Engineer: The target is a protease inhibitor I9 family protein from Bacillaceae. The site covers its N-terminal strand and nearby loops and helices.

Target: MPTIYVDPLITMNTNEEITLIIHFRTLPAHAAVAIAKSSGYSLSQEKAEQEVEASHLRFRRDVQRFLSEVGIPFKINHIYKTVFNGVSLSIQGNKIPVLLQSPEIAAIYANKEFKINPPYLQY

Starting antibody Fv: VH: EVQLVQSGPEVKKPGASIKVSCRASGYTFTDYAITWVRQAPGQGLEWMGWILVLFGRTNSAQKFQGRVTMTTDTSTSTAYMEVRSLRSDDTAVYYCARFPWYRTSYEYLEYWGQGTLVTVSS VL: DIVMTQSPLSLPVTLGQPASISCRSSRGLLNYNGRSYLNWFQQRPGQSPRRLIHNASNRDSGVPDRFSGSGSRTDFTLKISRVEAEDVGVYYCMQDFSTTETFGQGTKVEIK

In silico complex, binder last:
Amino acid sequence: MPTIYVDPLITMNTNEEITLIIHFRTLPAHAAVAIAKSSGYSLSQEKAEQEVEASHLRFRRDVQRFLSEVGIPFKINHIYKTVFNGVSLSIQGNKIPVLLQSPEIAAIYANKEFKINPPYLQY
Amino acid sequence: EVQLVQSGPEVKKPGASIKVSCRASGYTFTDYAITWVRQAPGQGLEWMGWILVLFGRTNSAQKFQGRVTMTTDTSTSTAYMEVRSLRSDDTAVYYCARFPWYRTSYEYLEYWGQGTLVTVSS
Amino acid sequence: DIVMTQSPLSLPVTLGQPASISCRSSRGLLNYNGRSYLNWFQQRPGQSPRRLIHNASNRDSGVPDRFSGSGSRTDFTLKISRVEAEDVGVYYCMQDFSTTETFGQGTKVEIK
């Protein structure tokens, strides 16, 4: 099972709502194509985009399974597909481990409202 | 100090079952996964499955589905792995190992039990 | 399941000389940060396995710097720059890209 990175700024021992920036394991299409090219492998932009869409469908099924079906409230605030592949999601801090059961999640970061753009820098 | 201490060696007849224990100490048991790996004599490592202790959620290799049960007892910080309907080719050393399934640093540590020899013979 | 194929399966080495072990996966193991979900384990005779390398190229704590990992996507290499007597054992690659993990067949390293 792949290990998930959790930003140390995230406080998990709380019942307060935390807004997370979630990076998926599936790369955004342009990054996937660039890495394939540098590795001598051909990957079309269109196929890479299909993988991005599929990752969001799998993630939606995961949050339904792990959160909705057990009554854990959450909110997907925004969907990202270009600078990075992932979502912004709000959940109670002490429920974050339940969310992390999704195999689509590679990393979670704290949401810094105005001065930090760490998801882009993680490429 | 992190330690994983496994139960002692056992001899079983074909058709019996075996339950190997793995007692954890030196860390918060529910924060990690336990992975089970076996090694037949003179053979390579074979992944059997893992358990996310906090949730009791498991995943196992297809060849073991239906025969293998992984459980935990959080009150004793002990993981268990049971193999039913033993055959002679289940003779192996069985290892438990702790690994993180999420982390807040780039350093992650993997710890192994000492192994449990299970011999299946008539 | 992701198939992990090691080469060679037996590797006799001379003390002080370099050694190299190859591992190939049946599919890409790429992480979002450009690293691969590929690990290298050492098992000395009579001992439990020990991880040497994680994420294809990162040495675990306490692992000597004569061990190095490289490769990407499907093709990976473990190198020992100068083999020492204590390096005798079996070496395994392992993928944790999938929730169904798999090991390579192993490469037995022995002093010739």
């Amino acid at each position: 099972m792949p290990t998930i990175y959790v930003d140390p700024l995230i406080t998990m021992n709380t019942n307060e709502e935390i807004t997370l920036i979630i990076h998926f394991r599936t790369l955004p299409a342009h990054a996937a194509v660039a890495i394939a090219k540098s590795s001598g492998y051909s990957l079309s932009q269109e196929k890479a985009e299909q993988e991005v869409e599929a990752s969001h469908l799998r993630f939606r099924r995961d949050v339904q399974r792990f959160l909705s079906e057990v009554g854990i409230p959450f909110k997907i605030n925004h969907i990202y597909k270009t600078v990075f592949n992932g979502v912004s999601l709000s959940i109670q801090g002490n429920k974050i481990p339940v969310l992390l059961q999704s195999p689509e999640i590679a990393a979670i970061y704290a949401n810094k409202e105005f001065k930090i753009n760490p998801p882009y820098l993680q490429y | 100090e992190v330690q994983l201490v496994q139960s002692g060696p056992e001899v079983k007849k074909p058709g019996a079952s075996i339950k190997v224990s793995c007692r954890a100490s030196g860390y918060t048991f529910t924060d990690y996964a336990i992975t089970w790996v076996r090694q037949a004599p003179g053979q390579g490592l074979e992944w059997m499955g893992w358990i996310l202790v906090l949730f009791g959620r498991t995943n196992s290799a297809q060849k073991f589905q239906g025969r293998v049960t992984m459980t935990t007892d959080t009150s004793t910080s002990t993981a268990y792995m049971e193999v039913r309907s033993l055959r002679s080719d289940d003779t192996a050393v069985y290892y438990c190992a702790r690994f993180p399934w999420y982390r807040t640093s780039y350093e992650y540590l993997e710890y192994w039990g000492q192994g449990t020899l299970v011999t299946v013979s008539s | 399941d992701i198939v992990m194929t090691q080469s060679p399966l037996s590797l006799p080495v001379t003390l002080g000389q370099p050694a190299s072990i190859s591992c190939r996966s049946s599919r890409g193991l790429l992480n979002y940060n450009g690293r691969s979900y590929l690990n290298w384990f050492q098992q000395r005779p009579g001992q439990s396995p020990r991880r040497l390398i994680h994420n294809a190229s990162n040495r675990d704590s306490g692992v000597p710097d004569r061990f190095s990992g490289s490769g990407s996507r499907t093709d990976f290499t473990l190198k020992i720059s100068r083999v020492e007597a204590e390096d005798v054992g079996v070496y395994y690659c392992m993928q944790d890209f999938s929730t169904t993990e798999t090991f390579g067949q192993g490469t037995k390293v022995e002093i010739k």

Analyst: Structures and outcomes here are all computed predictions, not measurements. Numbering is sequential along each chain. HC and LC mark the binder's heavy and light chains.

Engineer: Is the mutant with HC Arg57 to Ser and HC Arg103 to His predicted to outperform the start?

Analyst: No, it underperforms. In CDR-H2, serine gives up contact with target Phe66 and a hydrogen bond to target Gln101's backbone. In CDR-H3, histidine keeps the backbone pairing with target Ile4 and Val6 but loses contact with target Thr3, as does HC Pro100. Either edit could be responsible.

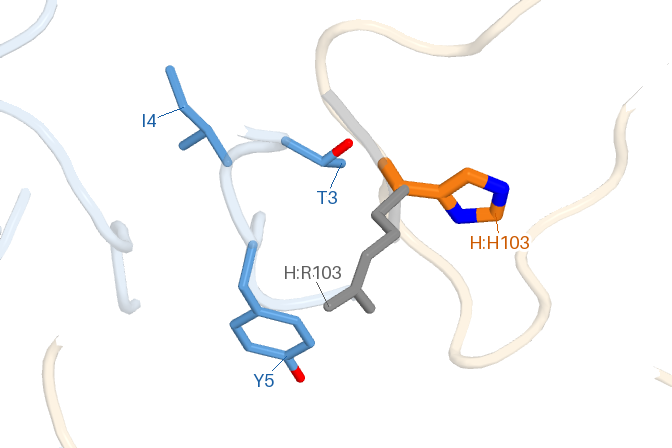
HC Arg103 to His beside target Thr3, Ile4 and Tyr5, with the old side chain gray, the new orange and the target blue. Each close-up shows one of several predicted models, with close polar atoms joined by dashes; the text follows the consensus of the predictions, so the two can differ.

Engineer: Are HC Arg103 to Tyr, LC Tyr32 to Val and LC Asp96 to Glu likely to strengthen binding?

Analyst: No, they probably weaken it greatly. Originally, LC Tyr32 in CDR-L1 rests against target Ala106 and Ala107 and hydrogen-bonds to target Tyr109, while LC Asp96 in CDR-L3 grazes the N-terminus. The mutant cannot be placed reliably, so the cause is unclear.

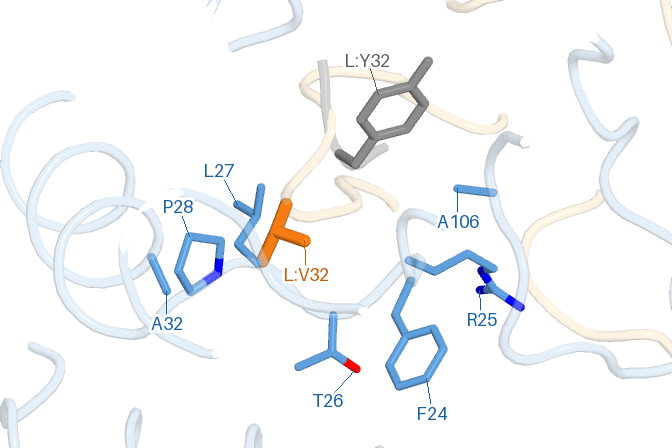
LC Tyr32 to Val, overlaid on the earlier pose, near target Phe24, Leu27 and Ala106.

Engineer: How would binding shift with LC Tyr32 to Gln, LC Gly34 to Tyr and LC Asp96 to Arg?

Analyst: It would probably strengthen, making this the current lead. Glutamine settles among target His23, Leu27, Pro28 and Asn85, hydrogen-bonding to the backbones of target Phe24 and Asn85. LC Asn33 gains hydrogen bonds to target His23 and Tyr109, and LC Asn31 meets target Ala106. The other new side chains only brush the target. Glutamine's amide plausibly suits these exposed backbone groups, but its contribution is not isolated.

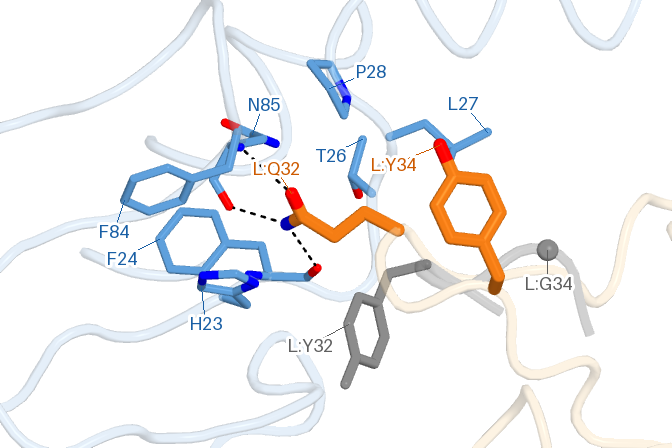
LC Tyr32 to Gln and LC Gly34 to Tyr, with target His23, Phe24 and Asn85.

Engineer: Give a verdict on LC Phe97 to Tyr: tighter, looser or the same?

Analyst: Tighter, as modelled, and the edit is kept. Both CDR-L3 residues lie against target Arg25 and hydrogen-bond to it through their backbone. The hydroxyl may suit that polar neighborhood, but the unchanged contacts do not explain the gain.

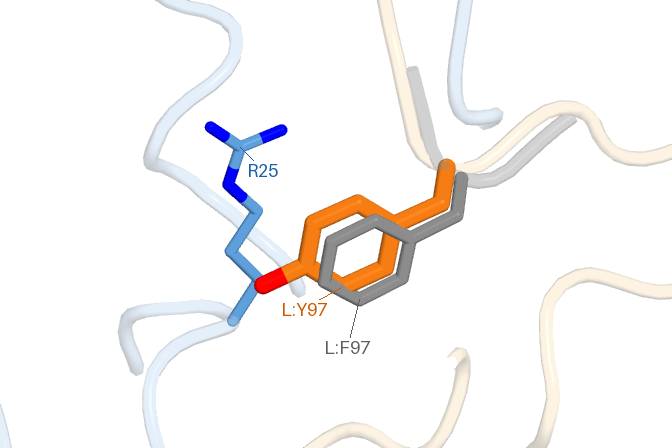
LC Phe97 to Tyr beside target Arg25.

Engineer: With HC Arg103 to Val and HC Leu109 to Phe, would binding suffer?

Analyst: No, predicted binding improves, and both edits join the current lead. Valine preserves the contact with target Thr3 and the backbone pairing with target Ile4 and Val6. Its beta-branched shape may favor that strand-like arrangement. HC position 109 has no lasting target contact either way, though it could help indirectly.

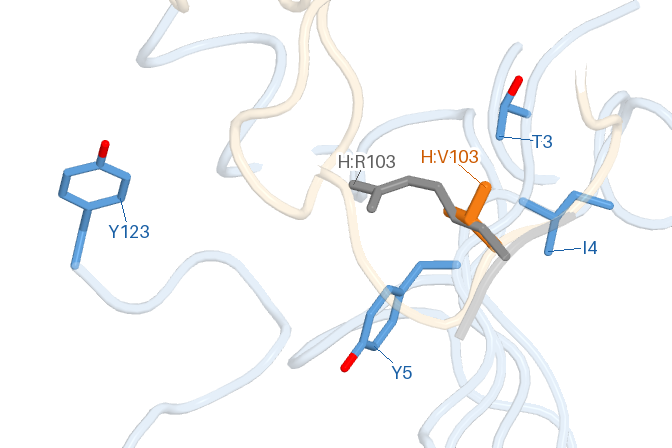
HC Arg103 to Val with target Thr3, Ile4 and Tyr5.

Engineer: Is LC Tyr37 to Ser predicted to outperform the current lead?

Analyst: No, it underperforms. The CDR-L1 ring leans on target Pro2 and Arg25, which serine apparently cannot reach. LC Asn33 and LC Ser98 also lose their hydrogen bonds to the target, suggesting that the ring helps position its neighbors.

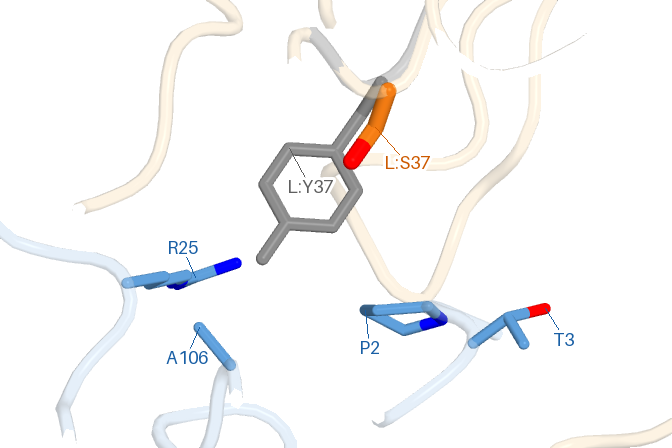
LC Tyr37 to Ser near target Pro2 and Arg25.

Engineer: Is LC Tyr97 to Gln likely to strengthen binding?

Analyst: No, it probably weakens it sharply. Glutamine only skims target Arg25, the backbone hydrogen bond there disappears, and LC Gln32 loses its bond to target Phe24. A broad ring seems to support the arginine better than a flexible amide does.

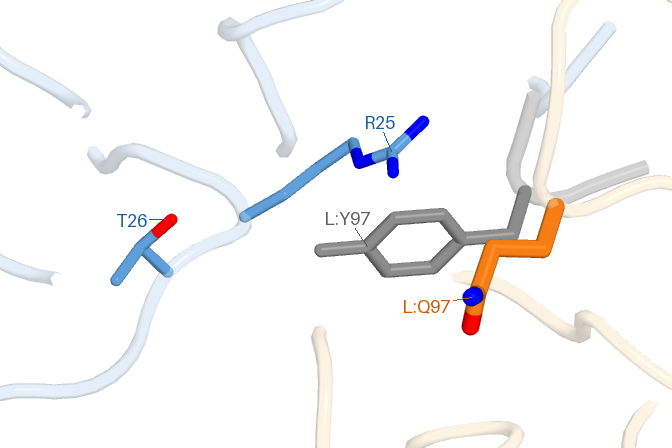
LC Tyr97 to Gln beside target Arg25 and Thr26.

Engineer: How would binding shift with LC Ser98 to Tyr, LC Thr99 to Leu and LC Glu101 to Trp?

Analyst: It would likely weaken. In CDR-L3, tyrosine keeps the backbone bond to target Met1, and leucine touches Met1 as well as target Pro103. Tryptophan, however, forfeits glutamate's hydrogen bond to the Met1 backbone. An acid may suit the target's amino terminus, though the edits cannot be separated.

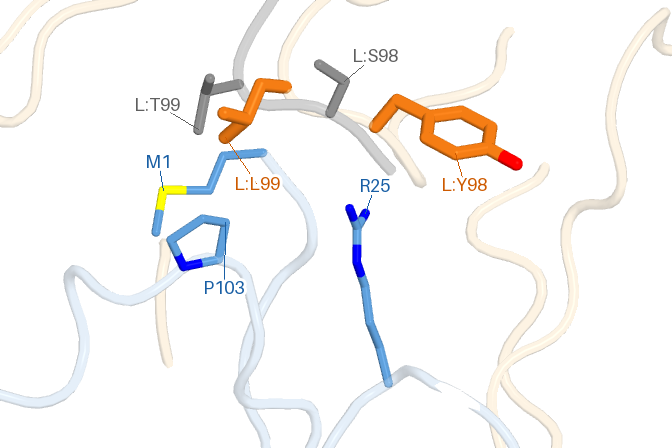
LC Ser98 to Tyr and LC Thr99 to Leu near target Met1 and Pro103.

Engineer: Tighter, looser or the same for LC Leu30 to Ile with LC Gln32 to Leu?

Analyst: Much looser, by prediction. LC position 30 loses contact with target Ile35. The new LC Leu32 touches target Arg25 and Leu27, but its side chain cannot hydrogen-bond to the target backbone. Both losses may matter.

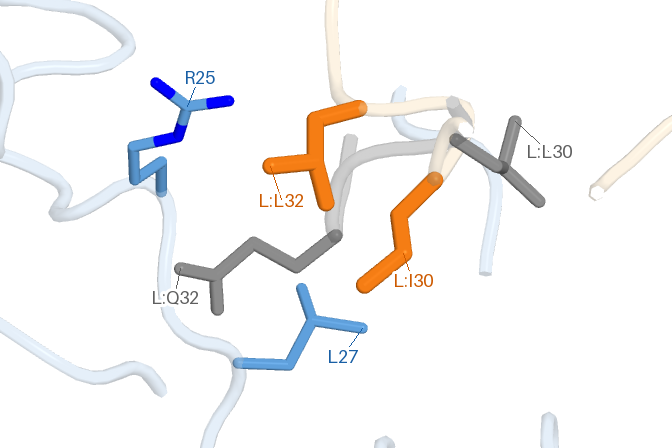
LC Gln32 to Leu and LC Leu30 to Ile near target Arg25 and Leu27, with the old binder overlaid on the new pose.

Engineer: Would binding suffer with HC Arg57 to Met?

Analyst: Yes, it is expected to. Methionine still contacts target Phe66 and removes a positive charge near target Arg65, but loses arginine's hydrogen bonds to target Gln101. Those bonds seem to outweigh the repulsion, consistent with the serine mutant.

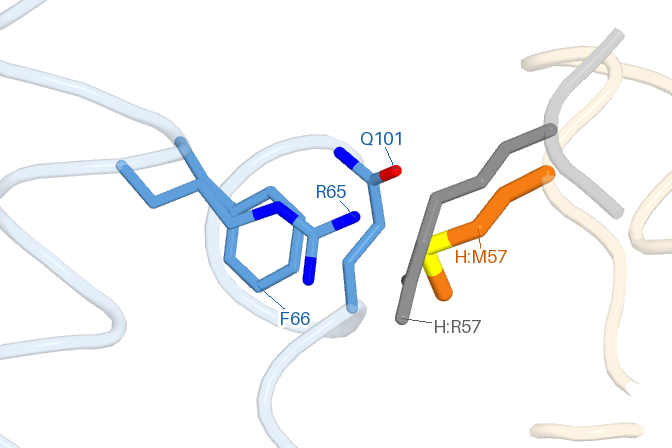
HC Arg57 to Met with target Arg65, Phe66 and Gln101.

Engineer: Are HC Phe55 to Ser, LC Asn33 to Arg and LC Tyr97 to Arg predicted to beat the current lead?

Analyst: No, they fall far short, and no dependable pose emerges. The edits remove a CDR-H2 ring covering target Pro97, Val98 and Gln101, an amide bonding to target His23 and Tyr109, and the ring against target Arg25. Any could contribute.

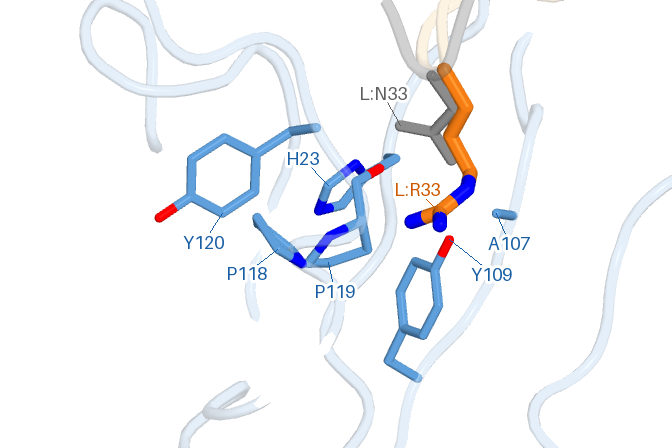
LC Asn33 to Arg, overlaid on the earlier pose, near target His23 and Tyr109.

Engineer: Are LC Leu30 to Glu and LC Thr99 to Ile likely to strengthen binding?

Analyst: No, they probably weaken it severely. The original residues touch target Ile35 and Pro103, respectively. A charge beside hydrophobic Ile35 could be costly, but the mutant's placement is too uncertain to tell.

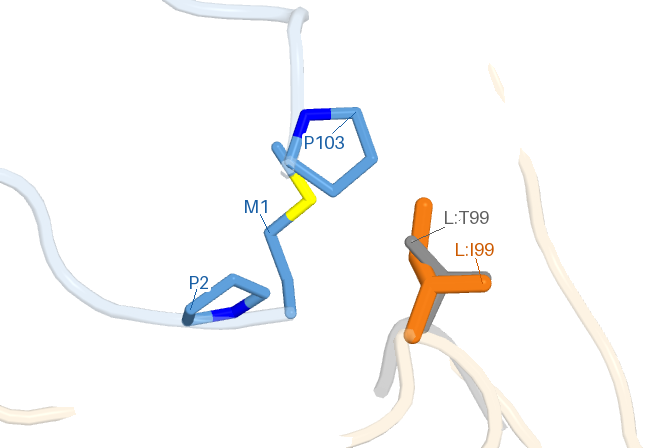
LC Thr99 to Ile, overlaid on the earlier pose, near target Met1, Pro2 and Pro103.

Engineer: How would binding shift with LC Gln32 to Phe, LC Tyr37 to Asp and LC Tyr97 to Arg?

Analyst: It would likely weaken. Aspartate gains a salt bridge to target Arg25, but phenylalanine retains only target His23 of glutamine's partners, and arginine loses the backbone bond to target Arg25. The charge pair apparently cannot compensate.

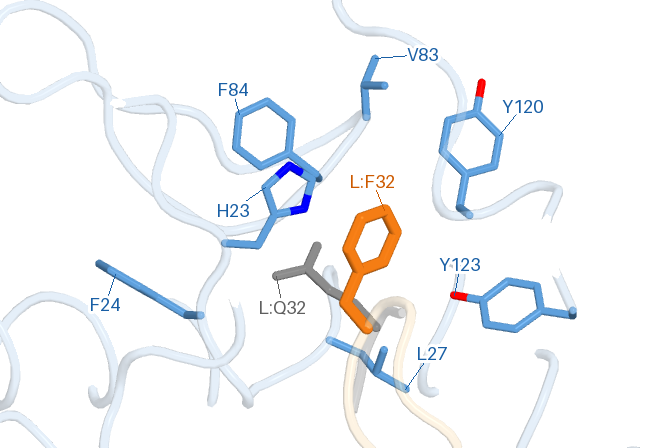
LC Gln32 to Phe near target His23, Phe24 and Phe84.

Engineer: What is the verdict on HC Val103 to Leu?

Analyst: Far looser in the prediction, with no trustworthy pose. Leucine branches farther from the backbone and may fit the strand pairing beside target Thr3 less well. Size alone is an unlikely explanation, since arginine is accommodated.

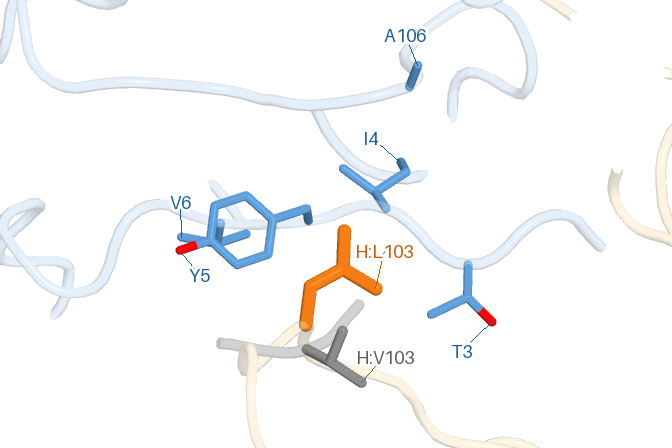
HC Val103 to Leu, overlaid on the earlier pose, along target Thr3 through Val6.

Engineer: Which design is best overall?

Analyst: The one carrying HC Val103 and Phe109 with LC Gln32, Tyr34, Arg96 and Tyr97. It is predicted to bind far better than the start, with a confidently modelled interface.

Final design: VH: EVQLVQSGPEVKKPGASIKVSCRASGYTFTDYAITWVRQAPGQGLEWMGWILVLFGRTNSAQKFQGRVTMTTDTSTSTAYMEVRSLRSDDTAVYYCARFPWYVTSYEYFEYWGQGTLVTVSS VL: DIVMTQSPLSLPVTLGQPASISCRSSRGLLNQNYRSYLNWFQQRPGQSPRRLIHNASNRDSGVPDRFSGSGSRTDFTLKISRVEAEDVGVYYCMQRYSTTETFGQGTKVEIK

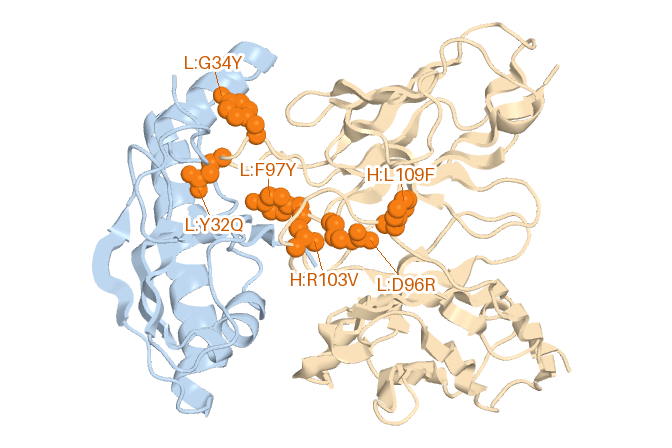
The final complex, with the target pale blue, the binder pale orange and changed side chains as orange spheres.

Engineer: What does this target want from a binder?

Analyst: The predictions favor backbone pairing with its N-terminal strand through HC Trp101 and Val103, with HC Tyr102 and Phe55 covering hydrophobic patches. They favor hydrogen-bonding side chains at HC Arg57 and LC Gln32, probably also LC Asn33 and Glu101, and tyrosines at LC 37 and 97 against target Arg25. They disfavor leucine at HC 103, removing either of those LC rings, and trading polar bonds for hydrophobic bulk. LC Leu30 also seems worth keeping, though that evidence comes only from combined edits.